Greasy patches on a protein are sticky but unselective, and this site mixes one with acidic side chains and the exposed backbone of a strand. A binder here has to bury nonpolar groups while satisfying polar ones within the same small footprint. The target is a DUF2442 domain-containing protein from bacteria, and the binder is a nanobody, which reaches it mostly through its CDR loops.

All the structures and outcomes below were computed, not measured, and could be mistaken.

Target sequence: MLSPHVVELEVQEPYKLWLRFDDGITGIVDLSDSAALGGVFAAWTDQDFWRSAHIVADSGAVAWGDGTEVDVCPQSLYLDVTGQSFDELSSEDLPAIAD

Starting nanobody: QVQLVESGGGPVEAGGSLRLSCAASGRTDSVRTMAWFRQAPGKEREFLSVLKLFNGEPSIADSVKGRFTMSRDPAKITVYLQMNGLKPEDTAVYYCAAAPISLSAAMTDADDYADWGQGTQVTVSS

This is the structural model for those sequences.
């Protein structure tokens, strides 16, 4: 099972990130829908906090601020960039050809 | 839009077991995290369990650890809550929730979830 790591990050606005993963895949993720949820995501409406996005070296995740409150799993971002289903990333039953 | 439909609730005697199911439909390719919550009369929604769908290890609330387990269907976006050793205190409406993102944090707040099922009633008689 692949465990992707974000290795390059460019913060864009509004609520977008350009990412490169350790397998060379690149793309833009749009987190606007998550930002609208409230809860912990409400912090993203502070533009200084949004711009604080950074890579967590050990996990390859993307975190904001000091990294303790908002820290997005790299697998979640990878699925967003690639359009793969979670089954394609996590299961041997996934088709070899993209859906 | 993701539509969630819970099933498997109903009356059960104390000490018994139930298995709840939550089937997702619609834009299911955008779902990243699914969770179970419950709400007893007059109480706030209580987090029970969460599964990040790319990861096979669910997190279970301490209050039900050892009695409740969560799993998913490997072929489709369906999650299950197996409830054993049921007590009258477990009487509640049980809700399934889904989010389009997976945080490294526990995701135990109801506000972390975009889509909710209508709930299924579990009633545990003494």
């Amino acid at each position: 099972m692949l465990s992707p790591h974000v290795v390059e990050l460019e913060v864009q606005e509004p609520y977008k990130l350009w990412l490169r993963f350790d397998d060379g895949i690149t793309g833009i993720v749009d987190l606007s829908d998550s930002a609208a949820l409230g809860g912990v995501f409400a912090a993203w409406t502070d533009q200084d906090f949004w711009r604080s996005a950074h890579i967590v070296a050990d996990s390859g995740a993307v975190a904001w601020g000091d990294g303790t409150e908002v820290d997005v799993c790299p697998q979640s971002l990878y699925l967003d960039v690639t359009g793969q289903s979670f089954d394609e990333l996590s299961s041997e039953d996934l088709p070899a050809i993209a859906d | 839009q993701v539509q969630l439909v819970e099933s498997g609730g109903g009356p059960v005697e104390a000490g018994g077991s139930l298995r709840l199911s939550c089937a997702a439909s619609g834009r299911t390719d955008s779902v990243r995290t699914m969770a179970w919550f419950r709400q007893a009369p007059g109480k706030e929604r209580e987090f029970l369990s969460v599964l990040k769908l790319f990861n096979g290890e669910p997190s279970i609330a301490d209050s039900v650890k050892g009695r409740f387990t969560m799993s998913r269907d490997p072929a489709k976006i369906t999650v299950y809550l197996q409830m054993n050793g049921l007590k009258p205190e477990d009487t509640a409406v049980y809700y399934c929730a889904a989010a389009p993102i997976s945080l490294s944090a526990a995701m135990t707040d109801a506000d972390d979830y975009a889509d909710w099922g209508q709930g299924t009633q579990v009633t545990v008689s003494s």

Residues are numbered sequentially along each chain, not by an antibody scheme. In the starting model, the binder's CDR3 did much of the work. I101 and L103 sat against the target's F41, while S102 and S104 hydrogen-bonded along the strand edge at C73 and D71. In CDR1, R32 formed a salt bridge with the target's D80. In CDR2, F54 lay over C73, Q75, S76 and L89, and L53 joined framework residues R72 and I77 against F86. Each mutation below was made on the working design, meaning the best version so far.

### I101N, in CDR3

I101 is a nonpolar side chain near the start of the CDR3 contact region. In the starting design it packed against the target's S34, F41 and V72. This mutation replaced it with asparagine, which is smaller and polar.

For the I101N mutant, the interface with the target was predicted to bind far worse, so the starting nanobody remained the working design. The model gave no trustworthy placement for N101, so there are no new contacts to read. A likely reason is that a polar amide is poorly suited to a nonpolar pocket.

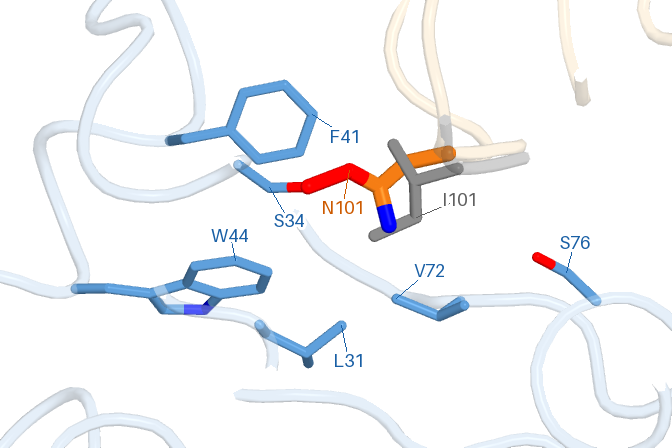
Close-up of I101N near the target's S34, F41 and V72, with the old side chain in gray, the new one in orange and the target's residues in blue. Throughout, dashed lines are the polar contacts of just the one model drawn; only those that persist from model to model count as bonds in the text.

### I101V, in CDR3

The same isoleucine, with the same three neighbors, was next changed to valine. This kept the nonpolar character and removed one carbon.

I101V, when placed in the working design, unfavorably shifted predicted binding to the target, and the mutation was not kept. V101 still met F41 but no longer reached S34 or V72, while the binder's P100 picked up a contact with L37. The shorter side chain probably filled the pocket less well.

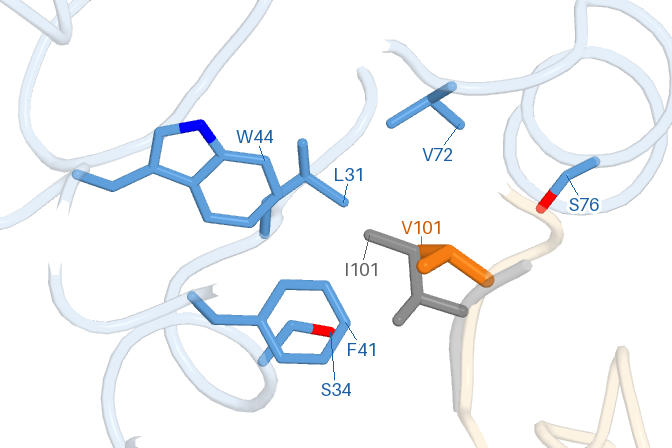
Close-up of I101V beside the target's S34, F41 and V72.

### D111N, in CDR3

D111 lies late in CDR3, at the edge of the interface, where it made only slight contact with the target's L37, G38 and G39. Asparagine is close to it in size but carries no charge.

Scored D111N. Predicted verdict: neutral, so the working design did not change. N111 stayed just as peripheral, grazing G39. With so little contact before or after, the charge here probably had little to act on.

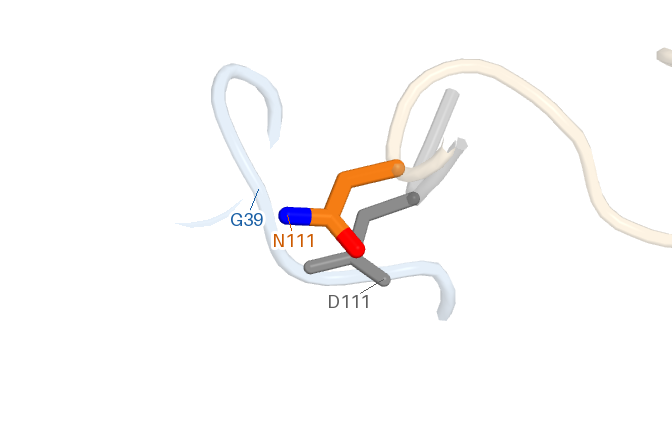
Close-up of D111N next to the target's G39.

### A105R, in CDR3

A105 follows the serine that hydrogen-bonds to D71, and its own small side chain only grazed that aspartate. The mutation put a long, positively charged arginine in its place.

Put simply, A105R was predicted to make this binder stick to the target more tightly, and it became the new working design. R105 formed a salt bridge with the target's E69 and a hydrogen bond to that residue's backbone. Nearby, L103 moved its packing from F41 to V70, P100 gained L37, D111 gained a backbone hydrogen bond with V40, and I101 lost S34. The attraction between opposite charges at E69 may have contributed, though so many shifts make the cause hard to isolate.

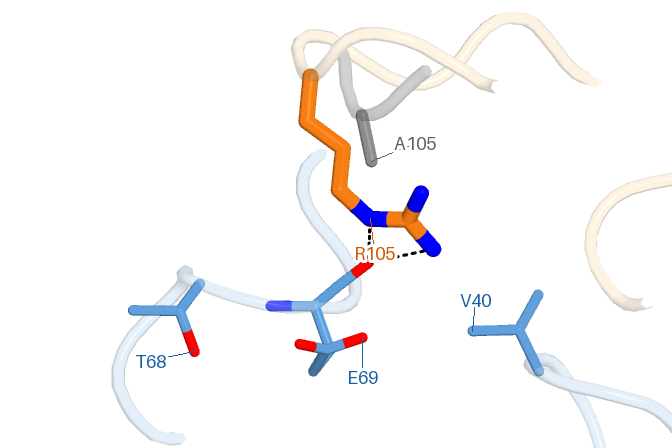
Close-up of A105R near the target's V40, T68 and E69.

### F54Y, in CDR2

In the working design, F54 packed on the target's C73, Q75 and L89. Tyrosine keeps the aromatic ring and adds a hydroxyl group.

For the F54Y mutant, predicted affinity for the target relative to the working design fell, and phenylalanine stayed. Y54 kept C73 and Q75 but exchanged L89 for L79. One plausible reason is that the added polar group was a poor match for a partly nonpolar surface.

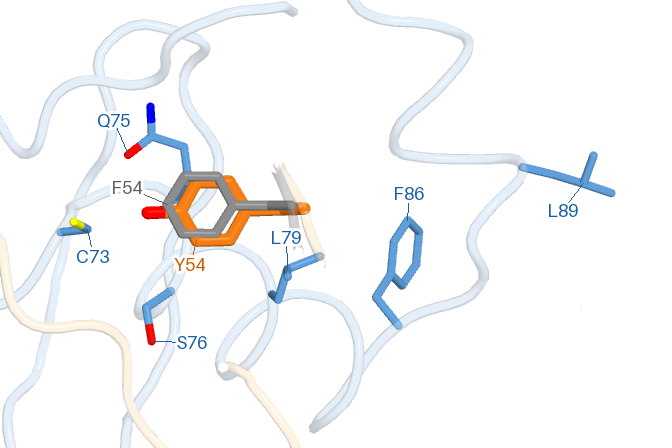
Close-up of F54Y among the target's C73, Q75, L79 and L89.

### F54L, in CDR2

The same phenylalanine, with the same contacts, was then changed to leucine, which is nonpolar but has no ring.

Against the target, the F54L form was predicted to perform far worse than the working design, which was left as it was. The model offered no reliable position for L54, so its contacts are unknown. The loss of the broad, flat aromatic surface is a reasonable suspect.

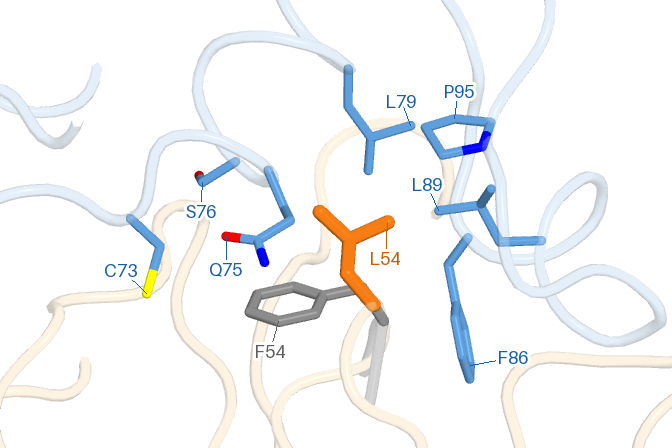
Close-up of F54L among the target's C73, Q75, S76 and L89.

### D111E, in CDR3

With R105 in place, D111 shared a backbone-to-backbone hydrogen bond with the target's V40. Glutamate keeps the negative charge on a longer side chain.

For the D111E mutant, the interface with the target was predicted to bind no differently, and the mutation was not carried forward. E111 only skimmed G39 and V40, without the hydrogen bond. R105 gained packing on E69, while L103 let go of V70. As before, the side chain at this edge seemed to matter little.

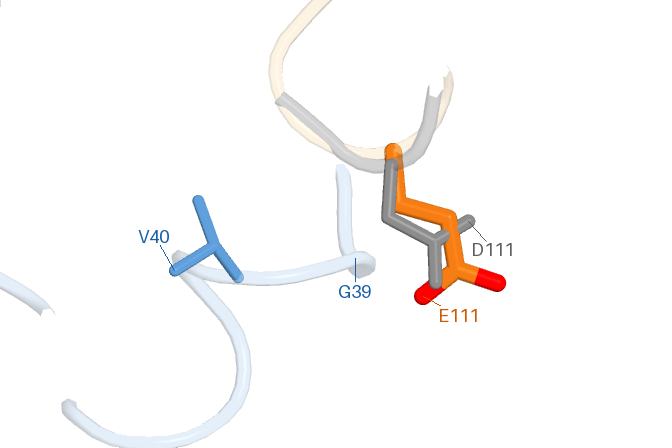
Close-up of D111E by the target's G39 and V40.

### R32D, in CDR1

R32 packed on the target's L79 and formed a salt bridge with D80. Aspartate reverses its charge and shortens the side chain.

R32D, when placed in the working design, unfavorably shifted predicted binding to the target, so arginine stayed. D32 found a hydrogen bond to S76 and packed on F86, but the salt bridge was gone. A negative side chain cannot pair with the acidic D80, which probably explains much of the loss.

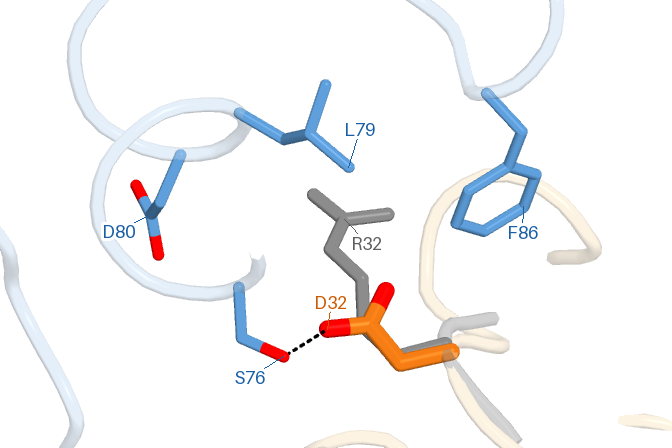
Close-up of R32D near the target's S76, L79, D80 and F86.

### D112N, in CDR3

D112 sits beside D111 and made slight contact with the target's V40 and F41. Asparagine removes its negative charge with little change in size.

Scored D112N. Predicted verdict: gain, and this became the new working design, now carrying both R105 and N112. N112 hydrogen-bonded to the backbone of V40 and packed on F41. Elsewhere, K52 reached C73, F54 regained S76 and I101 regained S34, while P100 lost L37 and D111 lost its hydrogen bond with V40. A neutral side chain probably sits more comfortably than a charged one against nonpolar F41.

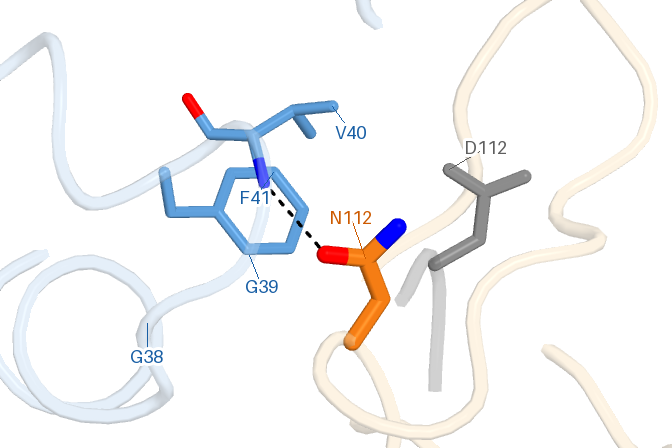
Close-up of D112N against the target's V40 and F41.

### F54Y, on the updated design

The tyrosine mutation was tried again in this new context, where F54 packed on the target's C73, Q75 and S76.

Put simply, F54Y was predicted to make this binder stick to the target less tightly, and the working design kept its phenylalanine. Y54 held Q75 and S76 and added L79, but lost C73. The extra hydroxyl again looks like the likeliest burden, since the ring itself was still there.

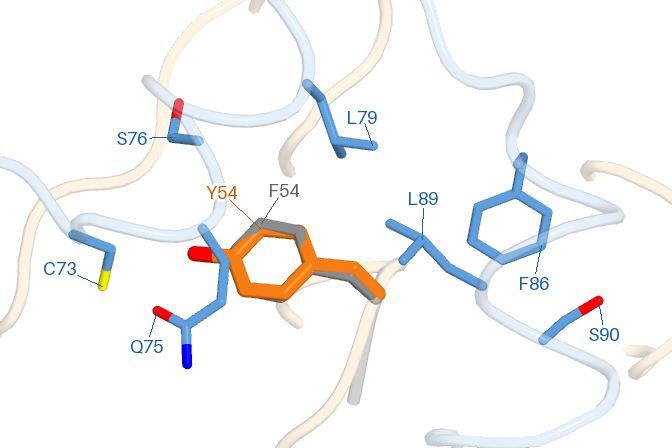
Close-up of F54Y in the updated design, among the target's C73, Q75, S76 and L79.

### S104D, in CDR3

S104 ran along the target's strand at D71, with a backbone-to-backbone hydrogen bond and side-chain hydrogen bonds to both the backbone and side chain of that residue. Aspartate brings in a negative charge.

For the S104D mutant, predicted affinity for the target relative to the working design fell, and serine stayed. D104 kept the backbone pairing and also packed on C73, but its charge now lay close to the like charge of D71. Repulsion between the two is the probable cause.

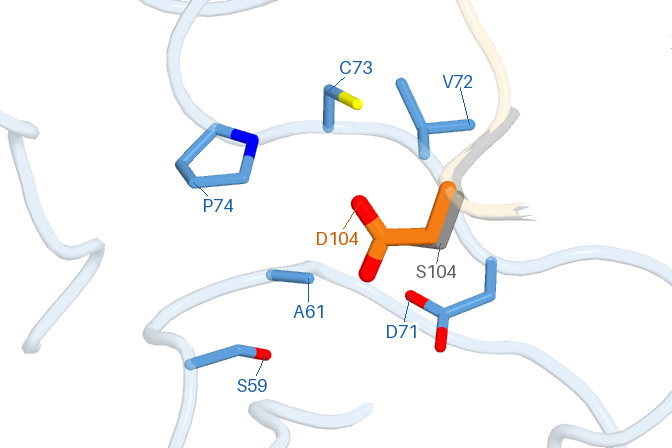
Close-up of S104D facing the target's D71, V72 and C73.

### D111E, on the updated design

In this context, D111 was back to making slight contact with the target's L37, G38 and G39. Glutamate was tried here once more.

Against the target, the D111E form was predicted to perform on a par with the working design, which was not altered. E111 gained a hydrogen bond to the backbone of G39, yet that brought no predicted benefit. The contacts do not explain why.

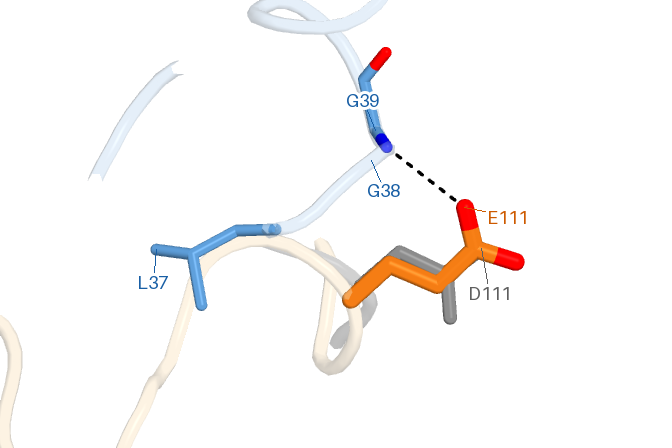
Close-up of D111E in the updated design, by the target's L37, G38 and G39.

### R105A, in CDR3

This mutation returned position 105 to its original alanine, removing the salt bridge with the target's E69 and the hydrogen bond to its backbone.

For the R105A mutant, the interface with the target was predicted to bind no differently, and the working design kept its arginine. A105 made no steady contact, and L103 lost V70. The benefit seen when R105 was introduced may therefore depend on the surrounding design, perhaps because a salt bridge at an exposed edge adds little overall.

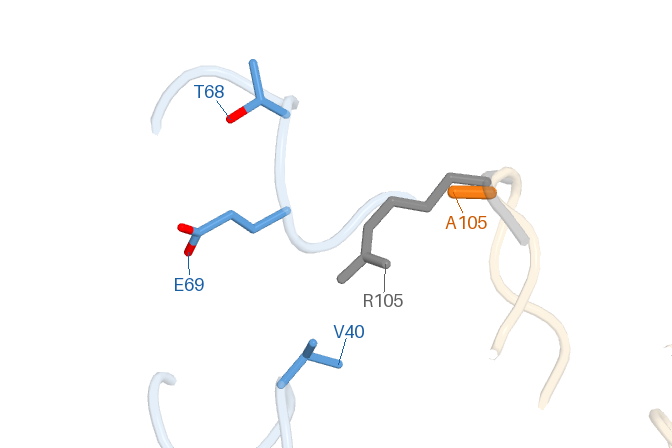
Close-up of R105A near the target's V40, T68 and E69.

### R32M, in CDR1

R32 now packed on the target's S76 and L79 and still paired with D80. Methionine is also long and flexible, but uncharged.

R32M, when placed in the working design, was predicted to shift binding to the target unfavorably, and by a large margin, so arginine stayed. No dependable placement emerged for M32. As with R32D, the missing positive charge opposite D80 is the simplest explanation.

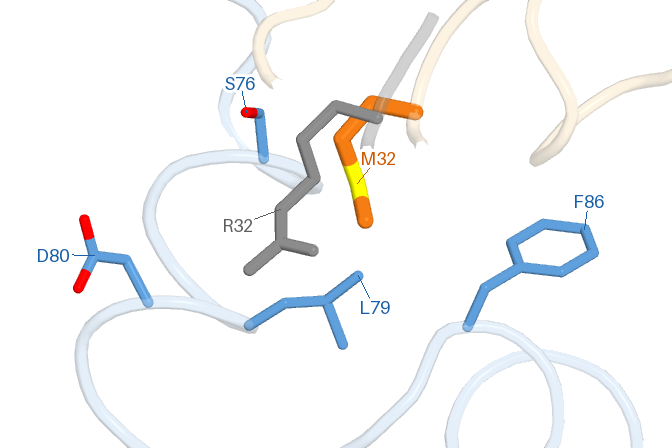
Close-up of R32M near the target's S76, L79 and D80.

### S104N, in CDR3

S104 and its hydrogen bonds at the target's D71 were tested again, this time with asparagine, which is larger than serine but neutral.

Scored S104N. Predicted verdict: neutral, and serine was retained. N104 kept the backbone pairing and a side-chain hydrogen bond to D71, lost the one to D71's backbone, and added packing on C73. L103 also reached V72, and M107 reached F41. Unlike aspartate, asparagine brings no charge to repel D71.

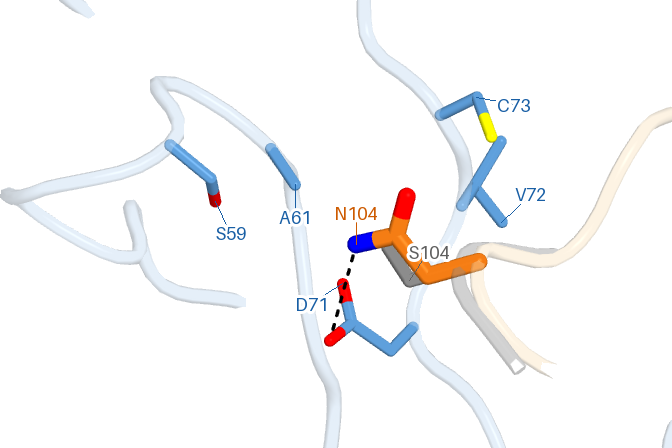
Close-up of S104N facing the target's D71, V72 and C73.

### N112Q, in CDR3

N112 hydrogen-bonded to the backbone of the target's V40 and packed on F41. Glutamine has the same amide group on a longer side chain.

Put simply, N112Q was predicted to make this binder stick to the target just as before, and it was not adopted. Q112 kept F41 but lost the hydrogen bond to V40. R105 also lost both of its contacts with E69, while I101 gained W44 and M107 gained F41. The new packing may have offset the losses, and both side chains tried in place of the aspartate are neutral.

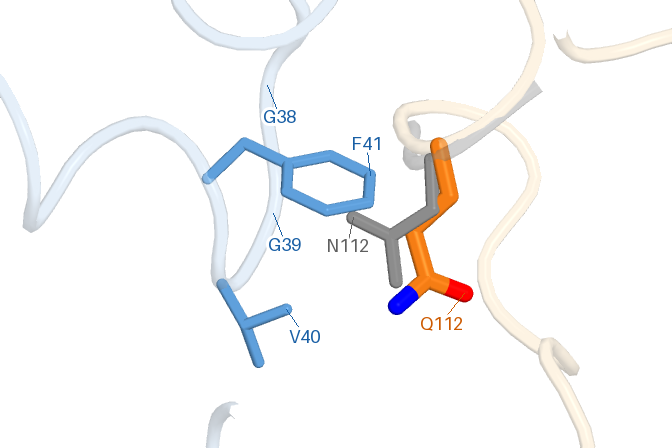
Close-up of N112Q near the target's V40 and F41.

### The final design

The best design overall was the starting nanobody with A105R and D112N, and it was predicted to bind far better than the start.

Final nanobody: QVQLVESGGGPVEAGGSLRLSCAASGRTDSVRTMAWFRQAPGKEREFLSVLKLFNGEPSIADSVKGRFTMSRDPAKITVYLQMNGLKPEDTAVYYCAAAPISLSRAMTDADNYADWGQGTQVTVSS

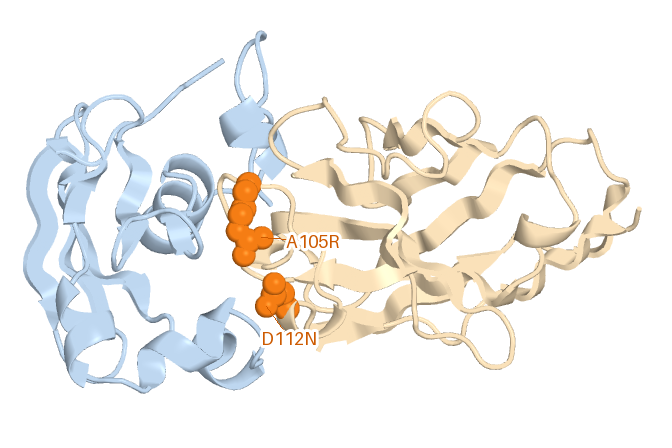
The whole final complex, with the target in pale blue, the binder in pale orange and the side chains changed by A105R and D112N as orange spheres.

### What this target wants from a binder

The predictions favor a nonpolar side chain at binder position 101, large enough to fill the space around the target's S34, F41 and V72. Valine fell short there and asparagine did far worse. Position 54 favors phenylalanine: tyrosine lost ground in both contexts, and leucine lost far more, so both the ring and its lack of a polar group seem to count.

Charge matters most beside the target's acids. Position 32 favors arginine opposite D80, since neither a negative nor a neutral replacement held up. Position 104 favors a small or medium neutral polar side chain next to D71, where serine and asparagine came out level and aspartate did worse. At position 112, beside F41, a neutral amide is favored over aspartate. Asparagine and glutamine came out level, so the hydrogen bond to V40 does not appear essential.

Position 105 is less certain. Arginine helped when it was introduced, but removing it later cost nothing, so pairing with E69 looks optional. Position 111 tolerated every change tried and seems a poor place to seek gains.

S102, L103 and the group around F86 (L53, R72 and I77) also carry modelled contacts, but they were never varied, so their importance remains open. Overall, the predictions favor keeping the nonpolar and aromatic anchors, placing positive charge opposite D80, and avoiding negative charge near D71, D80 and F41.